# Substitutions in a nanobody against UPF0235 protein CA12_25250

A glutamate on a helix, with nonpolar neighbours beside it, marked the site studied on the bacterial UPF0235 protein CA12_25250. All structures and binding effects here were computed estimates, and would need experiments to confirm them.

Target: MTAAPAATLTVKVVPGASRSAVVGWLGEALKVRVAAPPERGKANAAVLALLAEALGVPQQAVTLAAGPTSPRKTIRVEGLSNTEVRRRLGG

Starting nanobody: QVQLQESGGGLVQPGGSLRLSCTASESDIDFFRMGWYRQISGKERELVARILILSGIPDYSDSVKGRFTITRDNTKNTVYLQMNSLKRGDTAVYYCNARFFSGDEAEDIWGQGTQVTVSS

Modelled complex:
């Protein structure tokens, strides 16, 4: 752990798209869509990869903090504040 | 299949300007990052500029900072590279790059390249 900023965000995973994408914010939750079902381990990896790409951070900076079997997940982001995460994701 | 269409290259004198554009063929793709790389003859392709599509935050190589500006349009499928104060060392083929998810995997796609030649 460093003094560098860190953030958490709640993500609601919506299945059924042909391509993963950030849909947008609904209040404090970020809606994303992935091709895989949200309850599978592949869906978790897909969500983390999507967020790392959208935020422009290394993959290892984005980790799953809660909700491994839930469509509602809590994501931890190292290196960015909550405000910066919101801004980078169109919030 | 997604393709990138580049335009705006050409011949220009040192100190001159050019503006490159790159448009993706499909309008319903959510790109995360677009930008330009260049290949100077006899060398490997190198980053010039890229932009995060959702935020608009740019990233530039040190060799072009202050001279080049990357921007995106409102549709988020087109990016522009304004190249000012061009130098002979900027002569290269410039390739557009875009990054998106195909299913759950991030992929890069590349344009065919456009030649920029800085010569007097």
């Amino acid at each position: 752990m460093t003094a560098a900023p860190a953030a958490t965000l709640t993500v609601k995973v919506v299945p059924g798209a042909s391509r993963s994408a950030v849909v947008g914010w609904l209040g404090e939750a970020l809606k994303v869509r992935v091709a895989a079902p949200p309850e599978r381990g592949k869906a978790n990896a897909a969500v983390l990869a999507l967020l790392a790409e959208a935020l422009g951070v290394p993959q290892q900076a984005v980790t799953l903090a809660a909700g491994p079997t839930s469509p509602r997940k809590t994501i931890r982001v190292e290196g960015l504040s909550n405000t910066e995460v919101r801004r980078r994701l169109g919030g | 299949q997604v393709q990138l269409q580049e335009s705006g290259g050409g011949l220009v004198q040192p100190g001159g300007s050019l503006r490159l554009s790159c448009t993706a063929s499909e309008s319903d793709i959510d790109f995360f990052r677009m930008g330009w790389y260049r290949q100077i003859s006899g060398k490997e392709r190198e980053l010039v500029a890229r932009i995060l599509i959702l935020s608009g935050i740019p990233d530039y190589s040190d060799s072009v900072k202050g001279r080049f500006t990357i921007t995106r349009d409102n549709t988020k499928n087109t990016v522009y590279l304004q190249m000012n104060s061009l130098k002979r060392g900027d002569t290269a083929v410039y390739y557009c790059n875009a990054r998106f998810f195909s299913g759950d995997e991030a992929e890069d796609i590349w344009g065919q390249g456009t030649q920029v030649t800085v010569s007097s």

Numbering ran sequentially along each chain, without an antibody scheme. Each trial altered the template, meaning the best design so far, and was compared with it. Substituted residues were always the binder's.

## Trial 1: arginine in place of Leu52, proline in place of Leu54, glycine in place of Asp104

In CDR2, Leu52 touched target Gly56 and Leu54 touched target Val22. CDR3's Asp104 hydrogen-bonded to target Ser20 and met Ala46. The variant was dropped, with far weaker predicted binding. No reliable pose emerged, leaving the cause open.

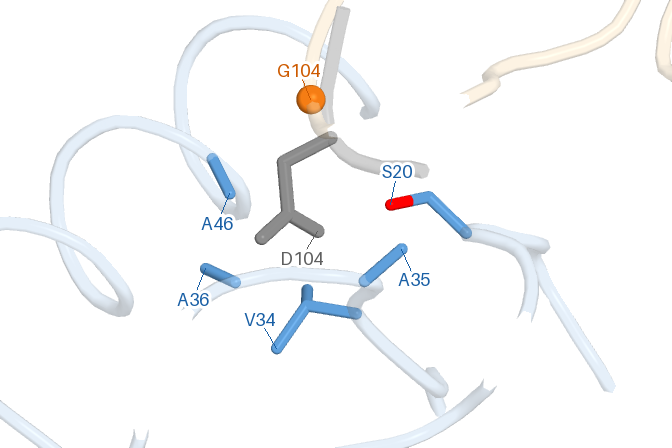
Glycine in place of Asp104 near target Ser20 and Ala46, with the old side chain gray, the new orange and target residues blue. These views use one predicted model apiece and draw its polar contacts as dashes; some don't hold up in repeat predictions, and the text doesn't count them.

## Trial 2: isoleucine in place of Asp28, valine in place of Phe32, alanine in place of Asp104

In CDR1, Asp28 had no steady contact, while Phe32 lay against target Leu50, Glu53 and Ala54. Asp104 bonded to target Ser20. Once these substitutions were made, the predicted interaction was strengthened, and the variant became the template.

Ile28 stayed free, and Ala104 met target Ala36 and made a backbone hydrogen bond with Ala35. Val32 touched only target Glu53, which gained a salt bridge and a backbone hydrogen bond from binder Arg33. Removing the ring may have made room for that pairing.

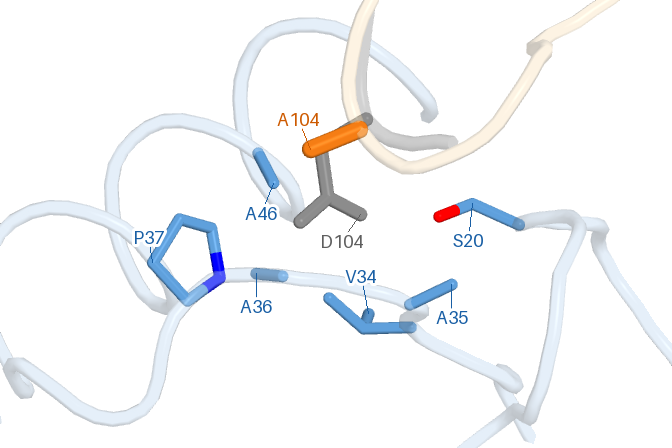
Alanine in place of Asp104, with target Ser20, Ala35 and Ala36.

## Trial 3: valine in place of Glu26, methionine in place of Arg33

These CDR1 residues formed salt bridges, Glu26 with target Arg19 and binder Arg33 with target Glu53. What the substitutions produced was much weaker predicted binding, without a dependable pose. Neutral side chains could replace neither ion pair, a likely cost.

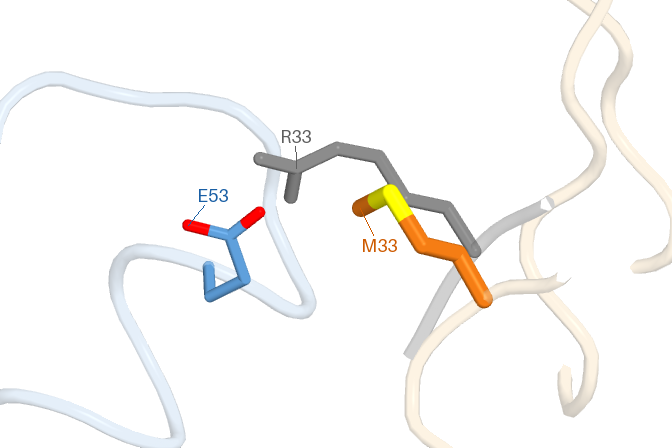
Methionine in place of binder Arg33, beside target Glu53.

## Trial 4: aspartate in place of Phe31, asparagine in place of Leu54, asparagine in place of Ala106

Phe31 grazed target Arg19, Leu54 rested on target Val22 and Leu89, and CDR3's Ala106 brushed target Glu53. In the prediction, the substitutions rendered the binder far less potent. The pose was uncertain, but a polar amide plausibly suited the nonpolar Val22 and Leu89 poorly.

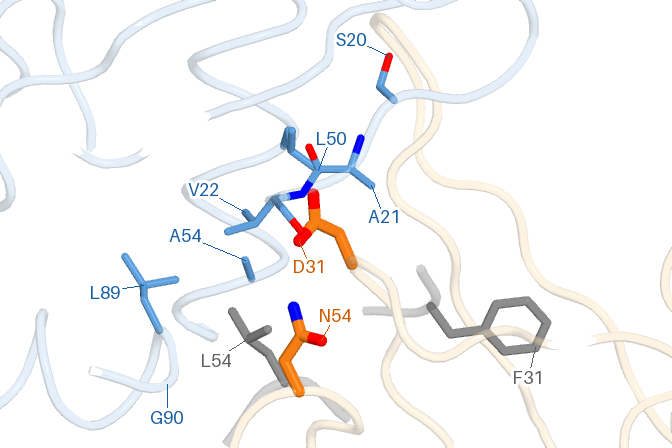
Asparagine in place of Leu54 and aspartate in place of Phe31, laid onto the template's pose near target Val22 and Leu89.

## Trial 5: phenylalanine in place of Leu54, tyrosine in place of Ser102, tyrosine in place of Ala104

Leu54 contacted target Val22 and Leu89, Ser102 skimmed target Ser18, and Ala104 met target Ala35 and Ala36. This variant was set aside as a weaker predicted binder.

Phe54 additionally reached target Gly24, Tyr102 remained peripheral, and Tyr104 spread over target Val34, Lys42 and Ala46. However, binder Gly103 lost its backbone pairing with target Ser20, and binder Ile57 left target Arg87. The rings may have displaced both loops.

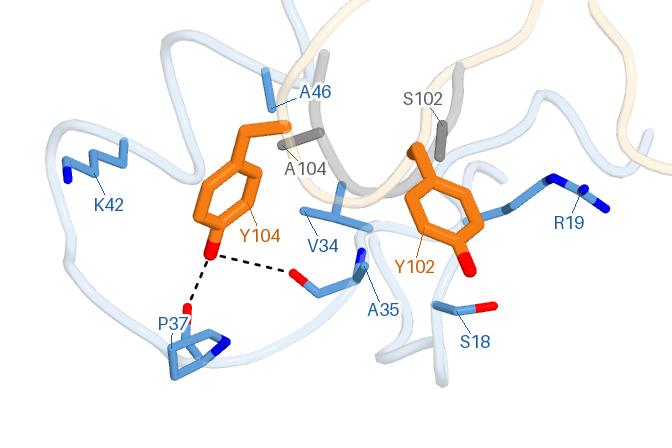
Tyrosines in place of Ala104 and Ser102, with target Ser18, Val34, Lys42 and Ala46.

## Trial 6: tyrosine in place of Glu26, tyrosine in place of Val32, tyrosine in place of Ser55

Glu26 paired with target Arg19, Val32 touched target Glu53, and CDR2's Ser55 sat against target Arg88. With the tyrosines installed, the modelled interaction was severely undermined and no pose was convincing. The lost charge or added bulk could have been responsible.

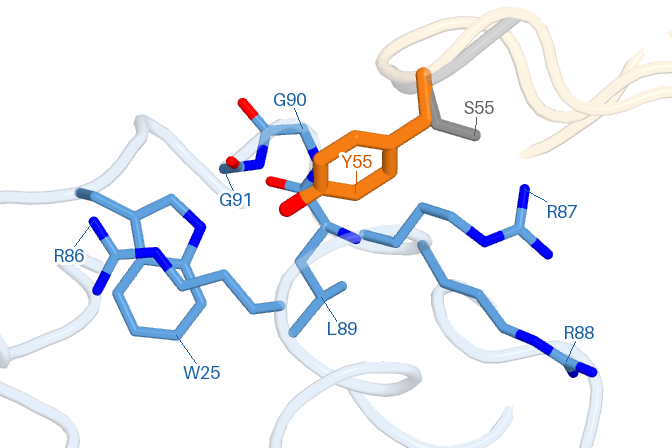
Tyrosine in place of Ser55, laid onto the template's pose near target Arg87, Arg88 and Leu89.

## Trial 7: methionine in place of Leu52, aspartate in place of Ser102

Leu52 only just reached target Ala54 and Arg88, and Ser102 grazed target Ser18. The pair produced tighter predicted binding and was carried forward.

Met52 settled against target Ala54, perhaps helped by its flexible, unbranched chain, while Asp102 remained marginal. Binder Arg33 lost its hydrogen bond to the target backbone and Ala104 lost its contacts, so the interface explained the gain only partly.

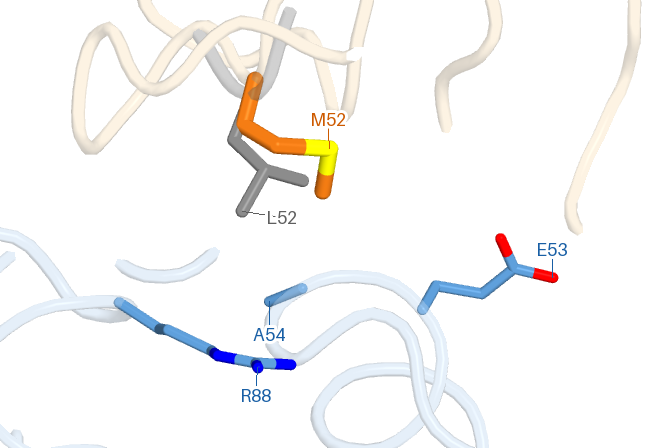
Methionine in place of Leu52, with target Glu53, Ala54 and Arg88.

## Trial 8: leucine in place of Ile29, proline in place of Leu54, glycine in place of Ser55

CDR1's Ile29 had no steady partner, Leu54 covered target Val22 and Leu89, and Ser55 met target Arg88. These substitutions left the binder less potent in the model.

Leu29 stayed free, Pro54 kept both contacts, and Gly55 made a backbone hydrogen bond with target Arg88. Binder Met52 came off target Ala54, possibly because proline and glycine reshaped CDR2.

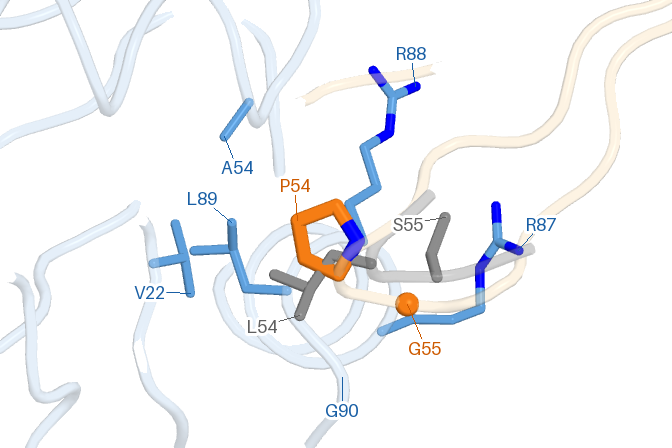
Proline in place of Leu54 and glycine in place of Ser55, with target Val22, Arg88 and Leu89.

## Trial 9: valine in place of Ile57, leucine in place of Phe100, tyrosine in place of Ala106

Ile57 leaned on target Arg87 and Arg88, CDR3's Phe100 on target Arg19, and Ala106 on target Glu53. The variant was discarded, being predicted to bind far worse. It had no trustworthy pose, though tyrosine might have crowded the salt bridges around target Glu53.

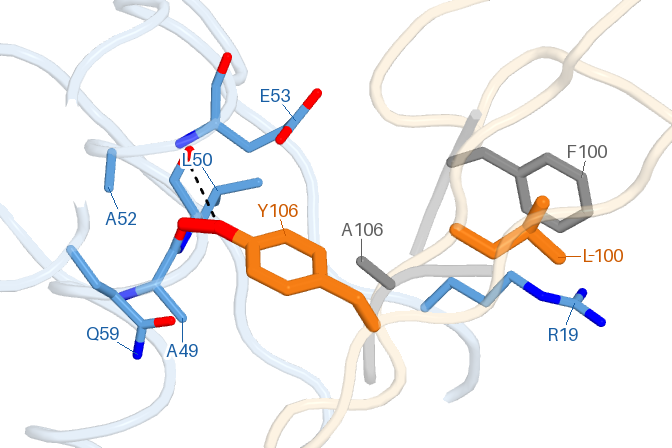
Tyrosine in place of Ala106 and leucine in place of Phe100, with target Arg19 and Glu53.

## Trial 10: leucine in place of Ser55, lysine in place of Arg99, alanine in place of Gly103

Ser55 touched target Arg88. In CDR3, Arg99 formed a salt bridge with target Glu53, and Gly103's backbone bonded to target Ser18 and Ser20. After substitution, the computed interaction was greatly weakened and the pose unresolved. Lysine kept the charge, but its shorter reach or the bulk added elsewhere may have hurt.

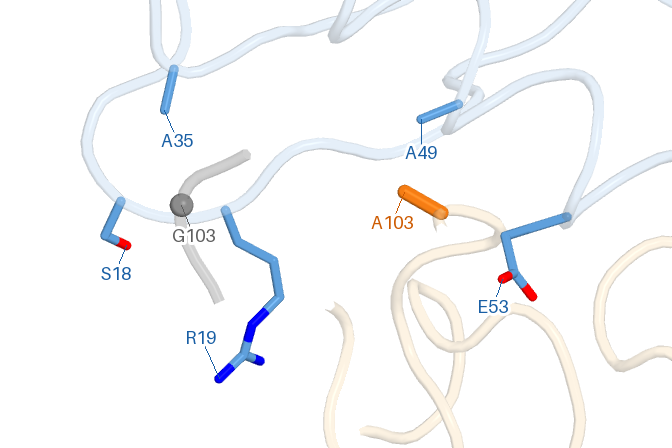
Alanine in place of Gly103, laid onto the template's pose near target Ser18 and Arg19.

## Trial 11: leucine in place of Gly103, histidine in place of Ala106

Gly103 bonded to target Ser18 and Ser20, and Ala106 abutted target Glu53. The result was much weaker predicted binding.

Leu103 touched target Ala36 without those bonds, His106 found no steady partner, and binder Phe101 lost its hydrogen bond to target Arg19. The larger residues probably disturbed CDR3's close approach.

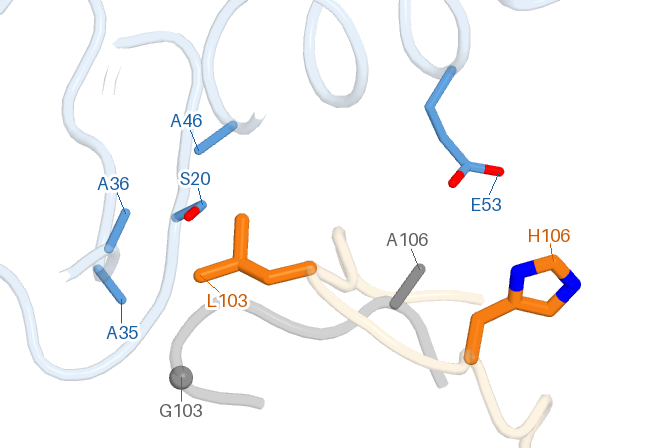
Leucine in place of Gly103 and histidine in place of Ala106, with the old binder laid onto the new pose near target Ser20, Ala36 and Glu53.

## Trial 12: valine in place of Phe100, methionine in place of Phe101, lysine in place of Glu105

Phe100 and Phe101 both engaged target Arg19, and Phe101 also covered target Ser20, Ala49, Leu50 and Glu53. Glu105 had no steady contact. The substitutions made the binder more potent by prediction, giving a new template.

Val100 held target Arg19, and Lys105 stayed free. Met101 covered the same patch and took over backbone pairing with target Ser20 from binder Gly103, while binder Ala104 gained target Ala45. Slimmer nonpolar side chains may have seated CDR3 better.

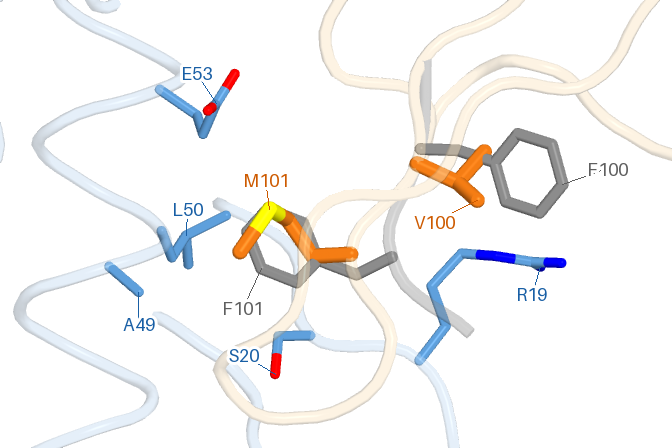
Methionine in place of Phe101 and valine in place of Phe100, with target Arg19, Ser20, Ala49, Leu50 and Glu53.

## Trial 13: asparagine in place of Ser55, threonine in place of Asp102, phenylalanine in place of Ala104

Ser55 met target Arg88, Asp102 lacked a steady partner, and Ala104 touched target Ala45. This variant was dropped for far poorer predicted binding.

Asn55 hydrogen-bonded to target Arg88's backbone, Thr102 grazed target Ser18, and Phe104 met target Ala46. Binder Val100 lost target Arg19, suggesting that CDR3 had shifted, perhaps to accommodate the ring.

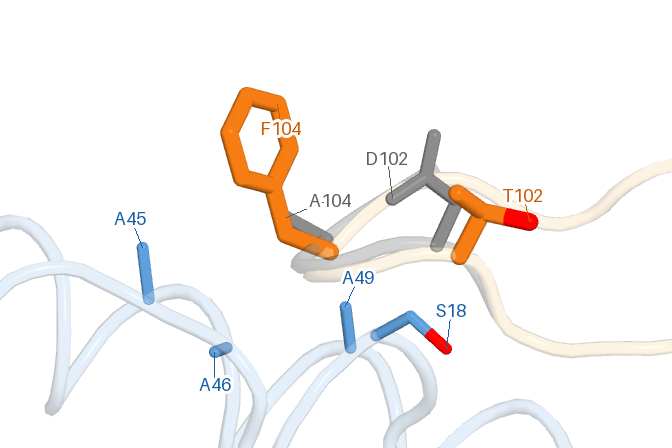
Phenylalanine in place of Ala104 and threonine in place of Asp102, with target Ser18, Ala45 and Ala46.

## Trial 14: isoleucine in place of Leu54, proline in place of Ser55, asparagine in place of Val100

Leu54 lay on target Val22 and Leu89, Ser55 on target Arg88, and Val100 on target Arg19. Once they were replaced, the predicted interaction deteriorated sharply, with no credible pose. Proline may have strained CDR2, or asparagine may have packed poorly along the arginine.

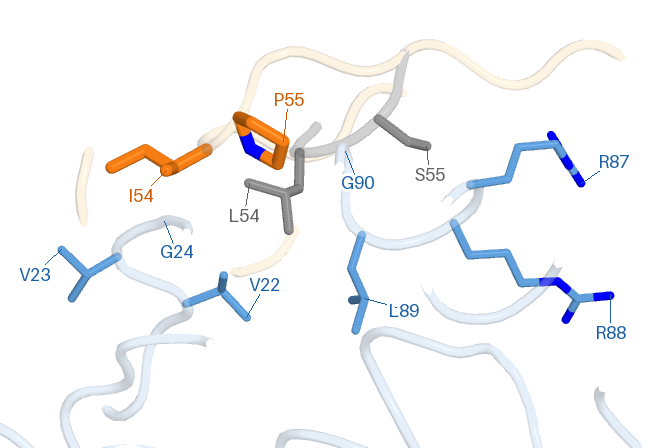
Isoleucine in place of Leu54 and proline in place of Ser55, with target Val22, Arg88 and Leu89.

## Trial 15: valine in place of Met34, alanine in place of Leu54, threonine in place of Pro58

CDR1's Met34 and CDR2's Pro58 made no steady target contact, while Leu54 touched target Val22 and Leu89. The substitutions yielded tighter computed binding and were kept.

Binder Ala54 retained both contacts, so a methyl group apparently sufficed. Val34 and Thr58 stayed off the interface. Binder Met52 left target Ala54, and binder Met101 switched its hydrogen bond from target Ser20 to Arg19. These contacts did not clearly explain the gain.

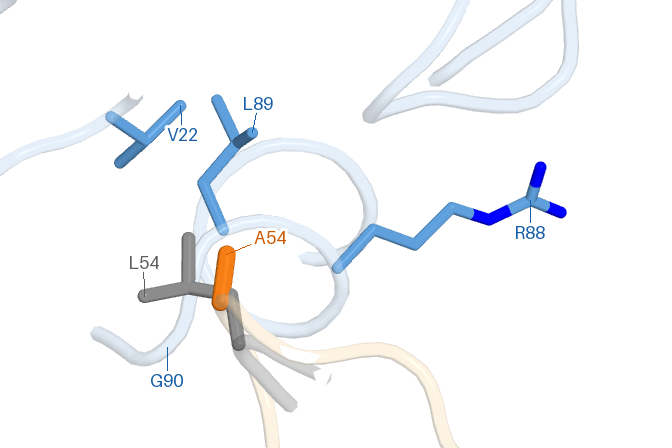
Alanine in place of Leu54, with target Val22 and Leu89.

## Trial 16: histidine in place of Phe31, valine in place of Ile57, tyrosine in place of Gly103

Phe31 had no steady contact, Ile57 touched target Arg87, and Gly103's backbone bonded to target Ser20. The substitutions were predicted to render the binder less potent.

His31 brushed target Arg19. Tyr103 kept the bond and added target Ala36, Pro37, Lys42 and Ala46, but the shorter Val57 lost target Arg87. That loss, or strain from replacing glycine, may have outweighed the added packing.

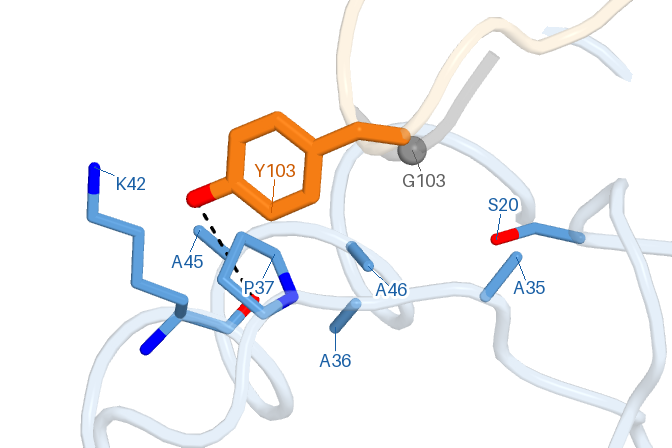
Tyrosine in place of Gly103, with target Ser20, Ala36, Pro37, Lys42 and Ala46.

## The resulting design

The best design came from trial 15 and also carried the substitutions of trials 2, 7 and 12. Its modelled interface was confident, and it was predicted to bind far better than the start.

Final nanobody: QVQLQESGGGLVQPGGSLRLSCTASESIIDFVRVGWYRQISGKERELVARIMIASGITDYSDSVKGRFTITRDNTKNTVYLQMNSLKRGDTAVYYCNARVMDGAKAEDIWGQGTQVTVSS

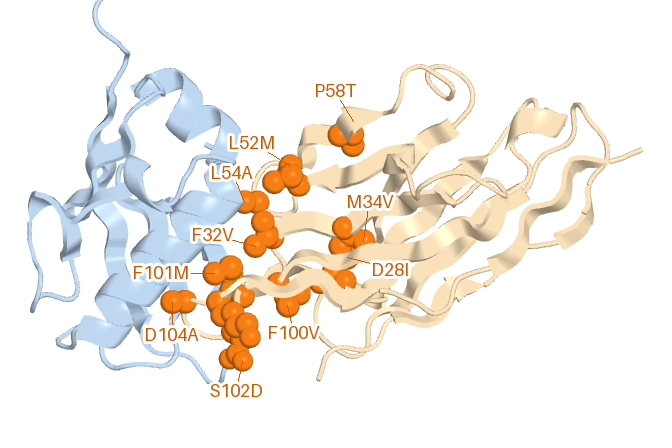
The final complex, with the target pale blue, the binder pale orange and side chains differing from the start as orange spheres.

## What this target wanted

The predictions favored complementary charges: binder Arg33 and Arg99 at target Glu53, binder Glu26 at target Arg19, and binder Asp30 at target Arg33. They also favored modest nonpolar side chains, with binder Met101 over target Ala49 and Leu50, Val100 against target Arg19, and Ile57 against target Arg87.

Small residues suited the close approaches. Binder Ala54 met target Val22 and Leu89, Ser55 met target Arg88, Gly103 bonded to target Ser20, Ala104 met target Ala45, and Val32 and Ala106 flanked target Glu53.

The predictions argued against removing those salt bridges, enlarging binder positions 55, 103 or 106, and adding aromatic rings merely to gain contacts. Because substitutions always came in groups, each individual preference remained an inference.